# Editing a nanobody against an acyl carrier protein

Target, an acyl carrier protein from Actinomycetes: MSVPVRPQHEAHLEVTVSIPDIDVPLRDDIRAVVADILEIDAADIGWTTGFRGEHGADSLTAIEILSALERRFGITIDQDLLSTMTDLSNTYAVIVEAVGKR

Starting nanobody binder, numbered sequentially along the chain: QVKLEESGGGSVQTGGSLRLTCAASGRTSGIFTMGWFRQAPGKEREFVSGINLLYGGTGYADSVKGRFTISRDNAKNTVDLQMNSLKPEDTAIYYCAAARNVNIELNGEGYTYWGQGTQVTVSS

Backbone model:
Amino acid sequence: MSVPVRPQHEAHLEVTVSIPDIDVPLRDDIRAVVADILEIDAADIGWTTGFRGEHGADSLTAIEILSALERRFGITIDQDLLSTMTDLSNTYAVIVEAVGKR
Amino acid sequence: QVKLEESGGGSVQTGGSLRLTCAASGRTSGIFTMGWFRQAPGKEREFVSGINLLYGGTGYADSVKGRFTISRDNAKNTVDLQMNSLKPEDTAIYYCAAARNVNIELNGEGYTYWGQGTQVTVSS
């Protein structure tokens, strides 16, 4: 955020949207792992932009991302979740759930 | 592979209350959104309420705001719909729905798993 915004009544809606629930260091770590597999700059991956549609990922790439995240975080990700891990936001949700069950 | 089972339906007089429960079982990993829909005879299925299970955000159809409350019980792996101040127009089959996507609109498309439904009947 390059410009501060005065607090407004709708600020409560912004807080409930998800910002307080996101762990920034974890998000950055996940972004870096995914960017490495996709062979692009981490800054070029938006939080909700699709890996396949925006960054050319195919089925092999999706498996590589899943495997890399399993190794990075020491977790097992249900392979049924490959079709869920379509962008950073859903990938983060999958990781948070899997870490919580470890 | 994911099974959703609704319970708690039944008959009640106008002004009464019911609590519906949706239990998810099977391969429930990655279920990040759940919601309630309803279908009255001769009408299209309509959104009632939804909840984001990761971030906790909730949504309600205008017709139920202030009367219905959606909540999650993490210990029981269930989502409940508390229905107060019931009216005859609330009579419908209520369906639980779920999705493996944190980004779906609560009142929109994207729910891929559906329960069999539970009947709610509100008599005058």
């Amino acid at each position: 955020m390059s410009v501060p915004v005065r607090p407004q009544h709708e600020a409560h809606l912004e807080v409930t949207v998800s910002i307080p629930d996101i762990d920034v260091p974890l998000r950055d770590d996940i972004r870096a792992v995914v960017a490495d597999i996709l062979e692009i700059d981490a800054a070029d991956i938006g939080w909700t932009t699709g890996f396949r549609g925006e960054h050319g990922a195919d089925s092999l790439t999706a498996i590589e991302i899943l495997s890399a995240l399993e190794r990075r975080f020491g977790i097992t990700i249900d392979q049924d979740l490959l079709s869920t891990m379509t962008d950073l936001s859903n990938t983060y949700a999958v990781i948070v759930e899997a870490v919580g069950k470890r | 592979q994911v099974k959703l089972e609704e319970s708690g339906g039944g008959s009640v007089q106008t002004g009464g209350s019911l609590r519906l429960t949706c239990a998810a079982s099977g391969r429930t990993s990655g279920i990040f959104t759940m919601g309630w829909f309803r279908q009255a005879p001769g009408k299209e299925r309509e959104f009632v309420s939804g909840i984001n299970l990761l971030y906790g955000g909730t949504g309600y159809a205008d017709s139920v705001k202030g009367r219905f409350t959606i909540s999650r019980d993490n210990a029981k792996n269930t989502v409940d719909l508390q229905m107060n101040s019931l009216k005859p127009e609330d009579t419908a089959i209520y369906y639980c729905a779920a999705a493996r996507n944190v980004n779906i609109e609560l009142n929109g498309e994207g729910y891929t798993y559906w329960g069999q439904g539970t009947q709610v009947t509100v008599s005058s």

All structures and binding changes here are computational predictions, not measurements.

## Trial 1: Gly30Arg, Phe32His, Asn101Leu

In CDR1, Gly30's backbone hydrogen-bonds to the target's Glu97, and Phe32 rests against Ala93, Val94 and Glu97. CDR3's Asn101 hydrogen-bonds to target Asn90. How does replacing all three fare?

Result: A large predicted loss, with no reliable binding pose. Polar histidine may suit the Ala93–Val94 patch poorly, though any edit could be responsible.

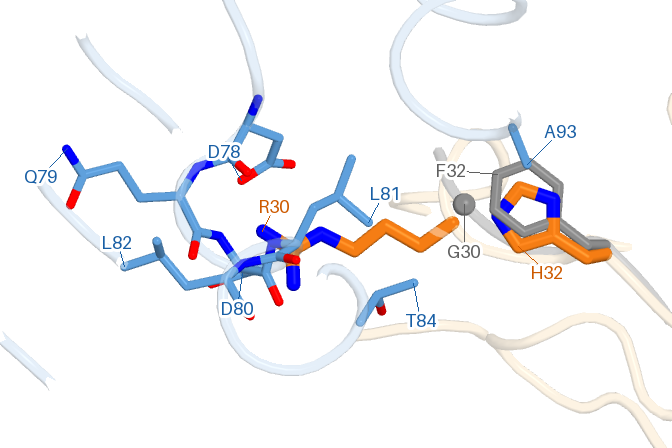
Phe32His and Gly30Arg overlaid on the earlier pose near Leu81, Thr84 and Ala93, with old side chains gray, new ones orange and target residues blue. Dashes in these pictures mark polar contacts in a single prediction; some don't hold up in repeat predictions, and the text doesn't count them.

## Trial 2: Arg27Lys, Thr28Tyr, Leu54Tyr

In CDR1, Arg27 forms salt bridges with the target's Asp78 and Asp80, while Thr28 grazes Glu97. CDR2's Leu54 lies against target Tyr92 and Ala93. What do lysine and two tyrosines do?

Result: They are predicted to diminish binding sharply, leaving the pose uncertain. Lysine keeps the charge, so the bulky rings are likelier causes.

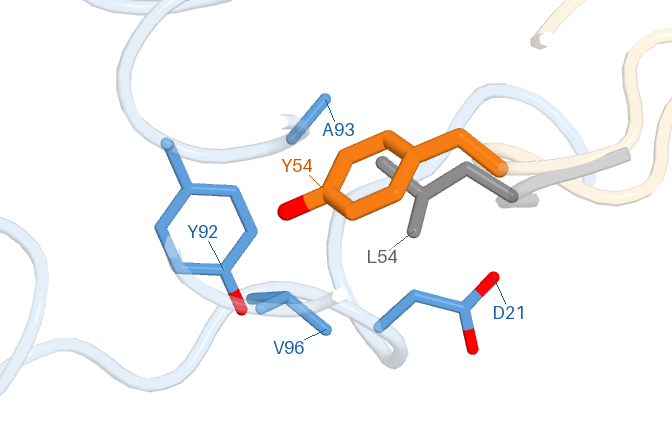
Leu54Tyr overlaid near target Tyr92, Ala93 and Val96.

## Trial 3: Arg100Tyr, Asn101Tyr

CDR3's Arg100 makes a backbone hydrogen bond to the target's Thr84, and Asn101 bonds to Asn90. What happens with tyrosine at both positions?

Result: The variant comes out far behind in the prediction, without a dependable pose. Adjacent rings may crowd this polar spot.

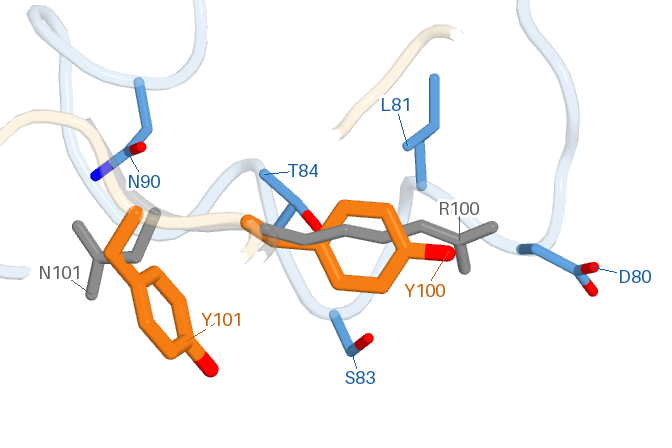
Arg100Tyr and Asn101Tyr overlaid near target Thr84 and Asn90.

## Trial 4: Phe32Gln, Leu54Phe, Arg100Phe

The binder's Phe32 and Leu54 share the target's Ala93, while Arg100 bonds to Thr84. What follows from removing one ring and adding two?

Result: The variant is predicted to bind much worse and cannot be placed reliably. Glutamine may cover the nonpolar patch poorly, or the new rings may not fit.

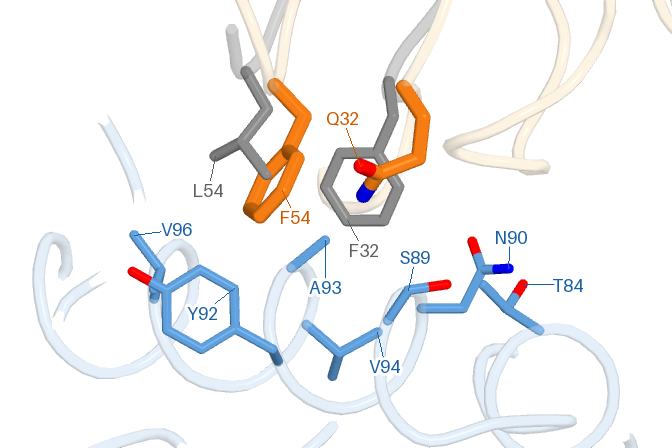
Phe32Gln and Leu54Phe overlaid near target Tyr92, Ala93 and Val94.

## Trial 5: Arg27Leu, Arg100Glu, Asn101Asp

The binder's Arg27 pairs with target Asp78 and Asp80; Arg100 and Asn101 bond to Thr84 and Asn90. How does a more negative binder fare?

Result: The change is predicted to be very damaging, and no clear pose emerges. The acidic target may repel the new carboxylates.

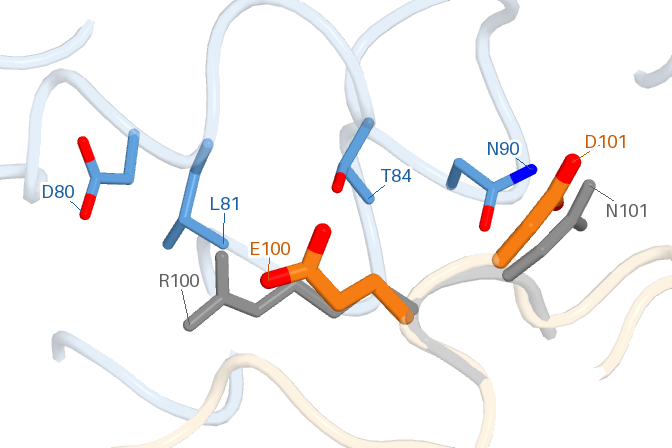
Arg100Glu and Asn101Asp overlaid near target Asp80, Thr84 and Asn90.

## Trial 6: Gly30His, Arg100His, Val102Thr

The binder's Gly30 and Arg100 make backbone bonds to target Glu97 and Thr84. CDR3's Val102 sits against Ser89 and Asn90, with a backbone bond to the latter. What do these replacements do?

Result: A large predicted loss, with the pose unresolved. Backbone bonds need no particular side chain, so altered loop shape may be the cause.

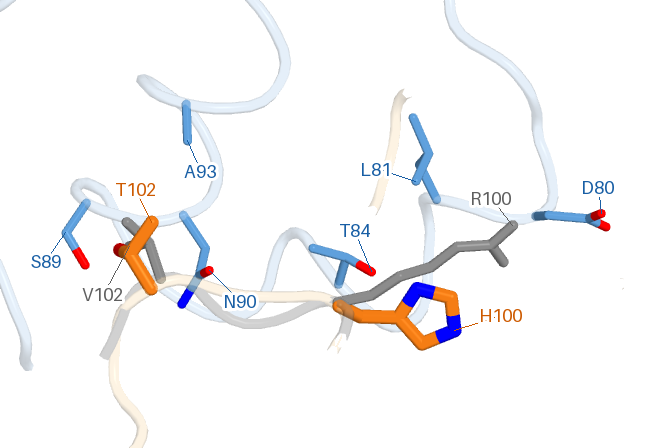
Val102Thr and Arg100His overlaid near target Thr84, Ser89 and Asn90.

## Trial 7: Thr28Asn, Ser29Asp, Tyr55Asn

These binder residues touch the target only lightly: Thr28 at Glu97, Ser29 at Leu81, Glu97 and Lys101, and CDR2's Tyr55 at Ser18, Ile22 and Tyr92. What is the effect of changing them?

Result: The variant falls far behind in the prediction, with no trustworthy pose. Such faint contacts do not explain the drop.

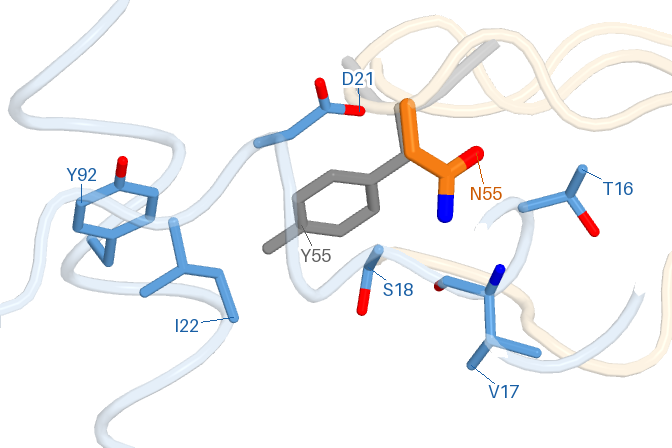
Tyr55Asn overlaid near target Ser18, Ile22 and Tyr92.

## Trial 8: Gly30Arg, Val102Ala

The binder's Gly30 bonds to target Glu97, and Val102 covers Ser89 and Asn90. What if the first grows and the second shrinks?

Result: Predicted binding drops steeply and the pose is uncertain. Arginine may lack room, or alanine may leave a gap.

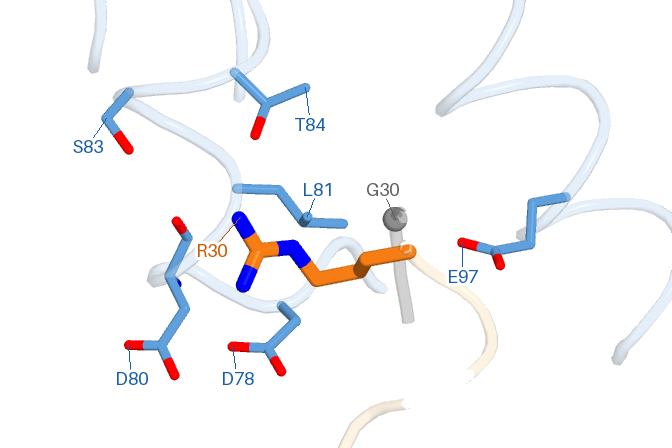
Gly30Arg overlaid near target Asp78, Asp80 and Glu97.

## Trial 9: Ser29Pro, Gly30Pro, Phe32Leu

The binder's Ser29, Gly30 and Phe32 all meet target Glu97, with Phe32 also covering Ala93 and Val94. How does a stiffer CDR1 without this ring fare?

Result: It is predicted to bind far worse, with no settled pose. Proline restricts the backbone and lacks an amide hydrogen, which could disrupt position 30's bond.

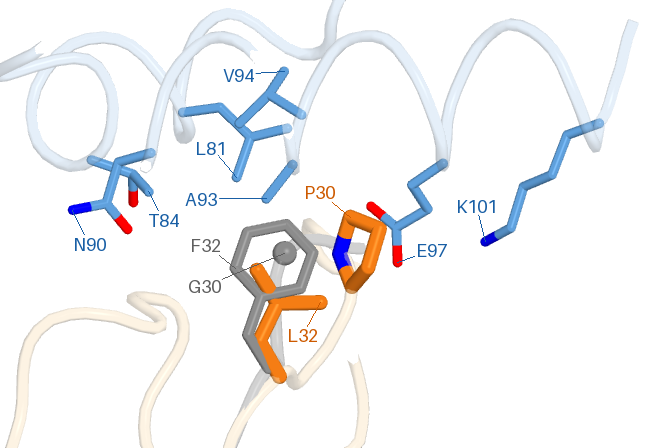
Phe32Leu and Gly30Pro overlaid near target Ala93, Val94 and Glu97.

## Trial 10: Thr28Leu, Leu54Tyr, Tyr55Trp

The binder's Thr28 skims target Glu97, Leu54 contacts Tyr92 and Ala93, and Tyr55 brushes Ser18, Ile22 and Tyr92. What does enlarging all three do?

Result: Another large predicted loss without a reliable pose. Every variant with a ring at 54 has fallen behind, suggesting limited room.

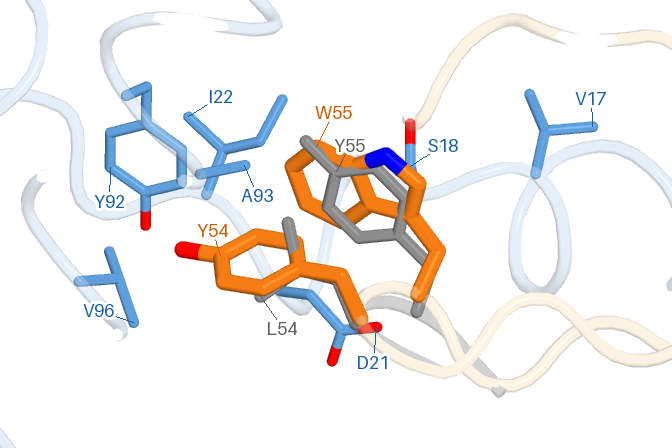
Tyr55Trp and Leu54Tyr overlaid near target Ile22, Tyr92 and Ala93.

## Trial 11: Ser29Gly, Leu54Val, Asn103Thr

The binder's Ser29 grazes target Leu81, Glu97 and Lys101, and Leu54 contacts Tyr92 and Ala93. CDR3's Asn103 hydrogen-bonds to Asp87 and Ser89. How do smaller residues fare?

Result: They are predicted to be tolerated, with binding about unchanged, and are not kept. Gly29 grazes the same residues, Val54 retains Ala93, and Thr103 only brushes Thr48, Asp87, Ser89 and Asn90. Asn103's hydrogen bonds seem dispensable.

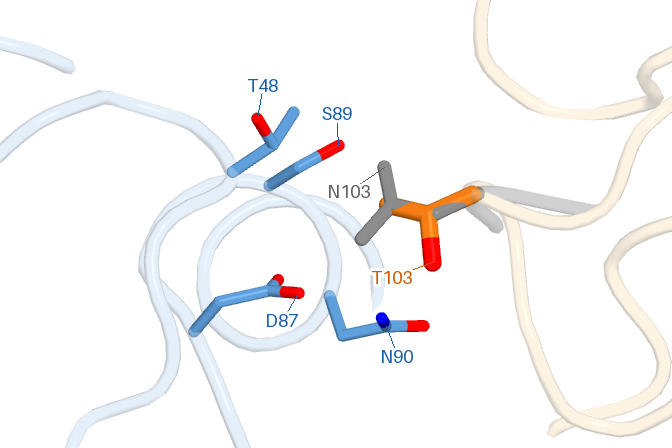
Asn103Thr near target Asp87, Ser89 and Asn90, with the old binder overlaid on the new pose.

## Trial 12: Tyr55His, Arg100His

The binder's Tyr55 lightly touches target Ser18, Ile22 and Tyr92, while Arg100 bonds to Thr84. What do two histidines do?

Result: A plain predicted loss, with an uncertain pose. A smaller ring or the missing positive charge might be responsible.

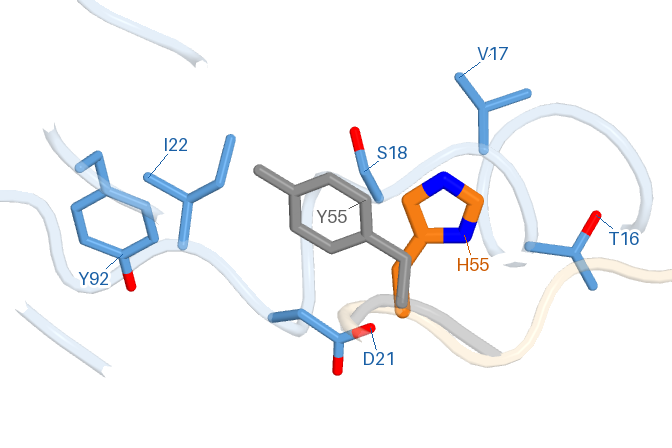
Tyr55His overlaid near target Ser18, Ile22 and Tyr92.

## Trial 13: Thr28Trp, Gly30Lys, Leu54Val

The binder's Thr28 and Gly30 meet target Glu97, and Leu54 meets Tyr92 and Ala93. How does added CDR1 bulk combine with valine at 54?

Result: The combination is predicted to be very damaging and gives no dependable pose. Val54 was tolerated in trial 11, which points toward the CDR1 edits.

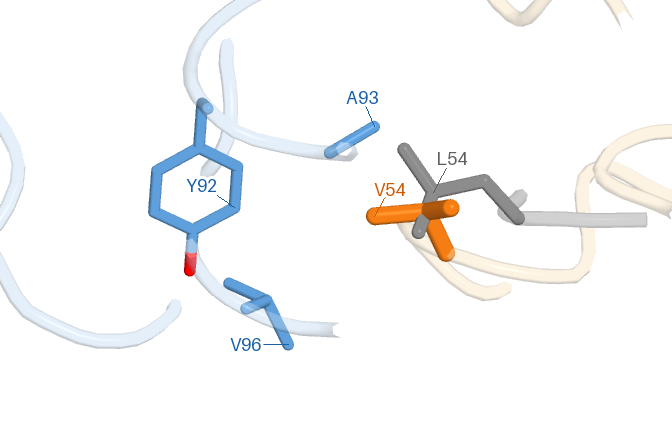
Leu54Val near target Tyr92, Ala93 and Val96.

## Trial 14: Leu54Val, Leu106Arg

The binder's Leu54 lies against target Tyr92 and Ala93, while CDR3's Leu106 has no stable target contact. What do valine and arginine do?

Result: They are predicted to boost binding, and both carry forward in the best design so far. Val54 keeps Ala93, while Arg106 makes no lasting contact.

The pose shifts. The binder's Ser29 now hydrogen-bonds to target Glu97, and Tyr55 rests on Trp47 and bonds to Ser89's backbone. The binder loses Asn101's bond to Asn90 and Asn103's to Ser89. The gain may come from this reseating, perhaps aided by positive charge.

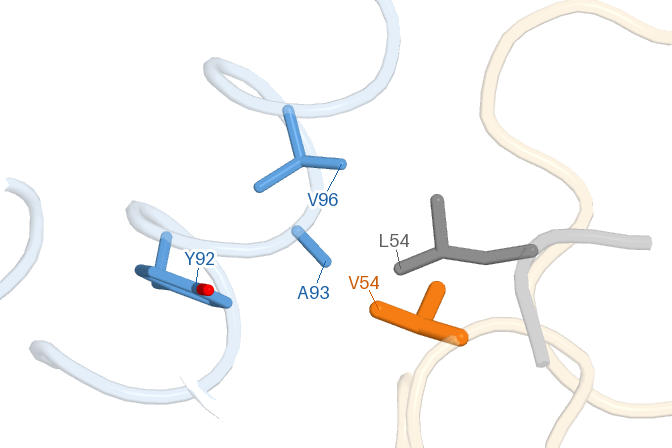
Leu54Val beside target Tyr92, Ala93 and Val96.

## Trial 15: Asn52Ser, Ala99Arg, Glu105Asp

CDR2's Asn52 and CDR3's Ala99 and Glu105 have no stable target contacts. How does editing them affect the best design so far?

Result: A predicted gain, and all three edits are kept. The pose moves again, but none of the new residues touches the target consistently, so their contacts do not explain the gain.

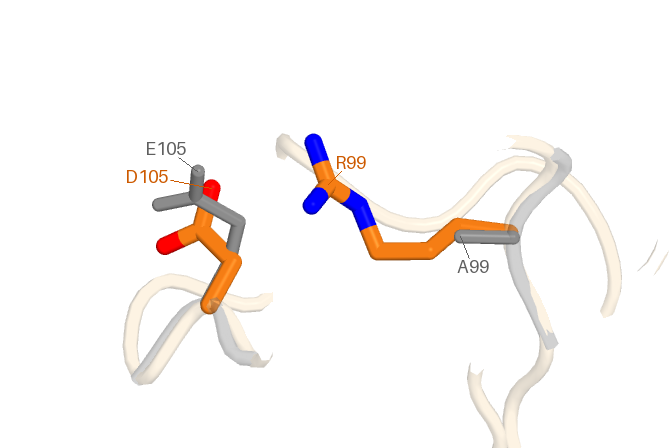
Glu105Asp and Ala99Arg, with the old binder overlaid on the new pose and no target residue close enough to draw.

## Trial 16: Arg27Pro, Ser29Leu, Gly57Asn

The binder's Arg27 forms salt bridges with target Asp78 and Asp80, Ser29 bonds to Glu97, and CDR2's Gly57 has no stable contact. What happens when all three change?

Result: The edits are predicted to be advantageous and carry forward. Pro27 gives up the salt bridges, while Leu29 nestles against target Asp78, Leu81, Glu97 and Lys101. Asn57 brushes Val15, Thr16 and Val17, and the binder's Asn103 gains contact with Glu14. Leucine's packing on Leu81 and the carbon stems of the charged residues may outweigh the lost polar bonds, though no edit is isolated.

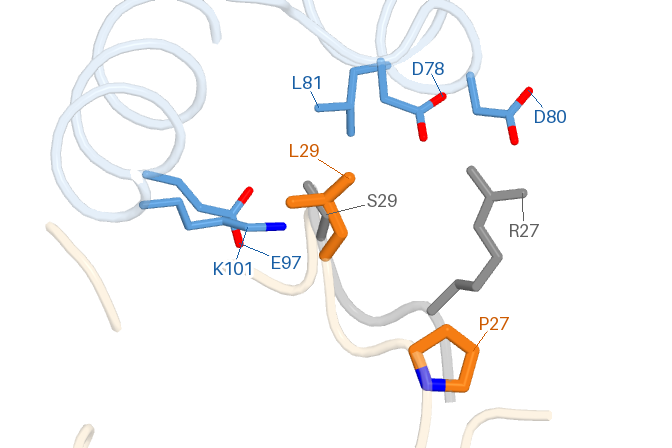
Ser29Leu and Arg27Pro near target Asp78, Asp80, Leu81, Glu97 and Lys101.

## Trial 17: Tyr55His, Ile104His

The binder's Tyr55 now contacts target Val17, Pro20, Ser89 and Tyr92, and hydrogen-bonds to Trp47 and Ser89's backbone. CDR3's Ile104 rests on Val15, their backbones hydrogen-bonded. How do histidines fare here?

Result: They come out far behind the best design so far in the prediction, with no reliable pose. Histidine probably cannot match tyrosine's reach or isoleucine's nonpolar fit.

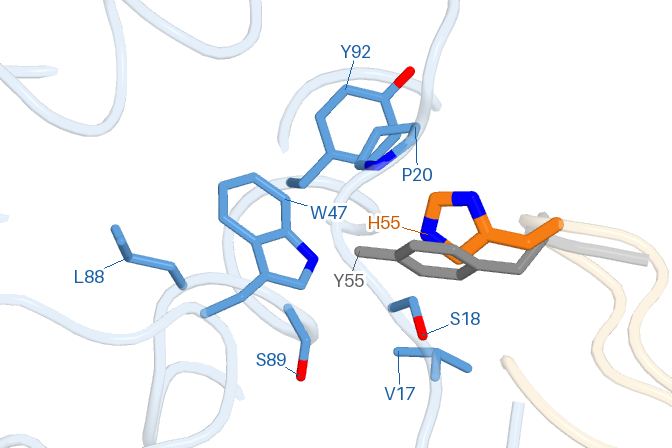
Tyr55His overlaid near target Val17, Pro20, Trp47, Ser89 and Tyr92.

## Trial 18: Phe32Tyr, Arg106Leu, Asn107Met

The binder's Phe32 covers target Thr84, Ala93, Val94 and Glu97. In CDR3, Arg106 now pairs backbones with target Leu13, which Asn107 also contacts. What do these substitutions do?

Result: They are predicted to diminish binding greatly, leaving the pose unresolved. Tyrosine's hydroxyl may not fit, or losing arginine may undo part of trial 14's gain.

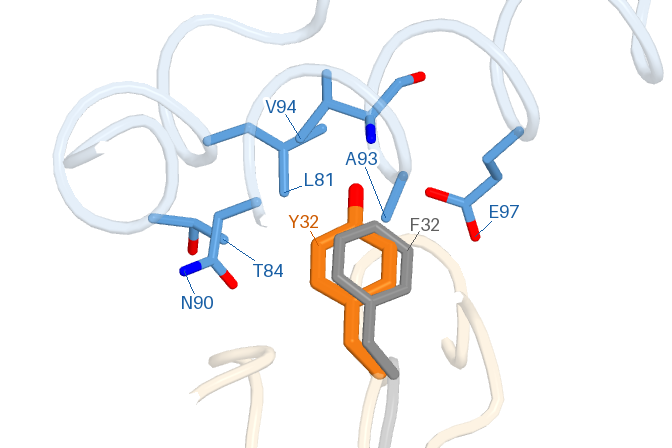
Phe32Tyr overlaid near target Thr84, Ala93, Val94 and Glu97.

## What this target wants

The best design overall comes from trial 16 and is predicted to bind far better than the start, with a confidently modelled interface. It carries Arg27Pro, Ser29Leu, Asn52Ser, Leu54Val, Gly57Asn, Ala99Arg, Glu105Asp and Leu106Arg.

Final sequence: QVKLEESGGGSVQTGGSLRLTCAASGPTLGIFTMGWFRQAPGKEREFVSGISLVYGNTGYADSVKGRFTISRDNAKNTVDLQMNSLKPEDTAIYYCAARRNVNIDRNGEGYTYWGQGTQVTVSS

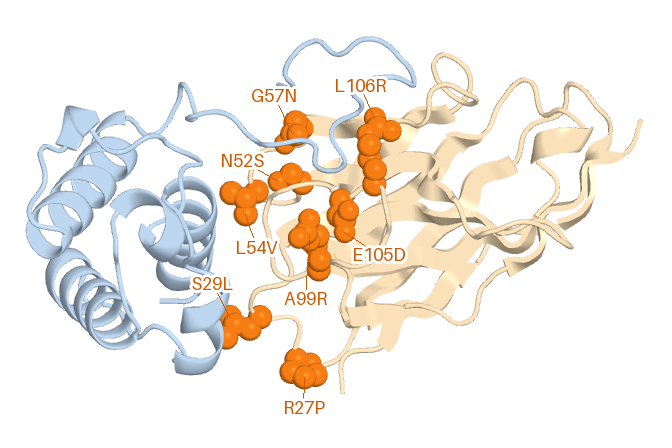
The final complex, with the target pale blue, the binder pale orange and side chains that differ from the start as orange spheres.

The predictions favor nonpolar cover of the target's helical surface around Leu81 and Tyr92–Glu97. The binder supplies it with Leu29, Phe32 and a compact Val54, while Gly30 bonds to Glu97 through its backbone. Position 55 appears to want tyrosine, whose ring and hydroxyl suit the site beside target Trp47 and Tyr92.

In CDR3, the predictions favor nonpolar, branched Val102 against target Val17, Ser89 and Asn90, and Ile104 against Val15. Binder residues 103, 104 and 106 hydrogen-bond to the backbone of target Val17, Val15 and Leu13. Positive charge appears welcome, with Arg99 forming a salt bridge to target Glu14 in the final model.

The predictions argue against replacing the binder's Gly30, Phe32, Tyr55 or Val102, putting rings at 54, or adding acids at 100 and 101. Replacements of Thr28 and Arg100 also appear only in predicted losses. Every trial combines edits, so these preferences remain inferences.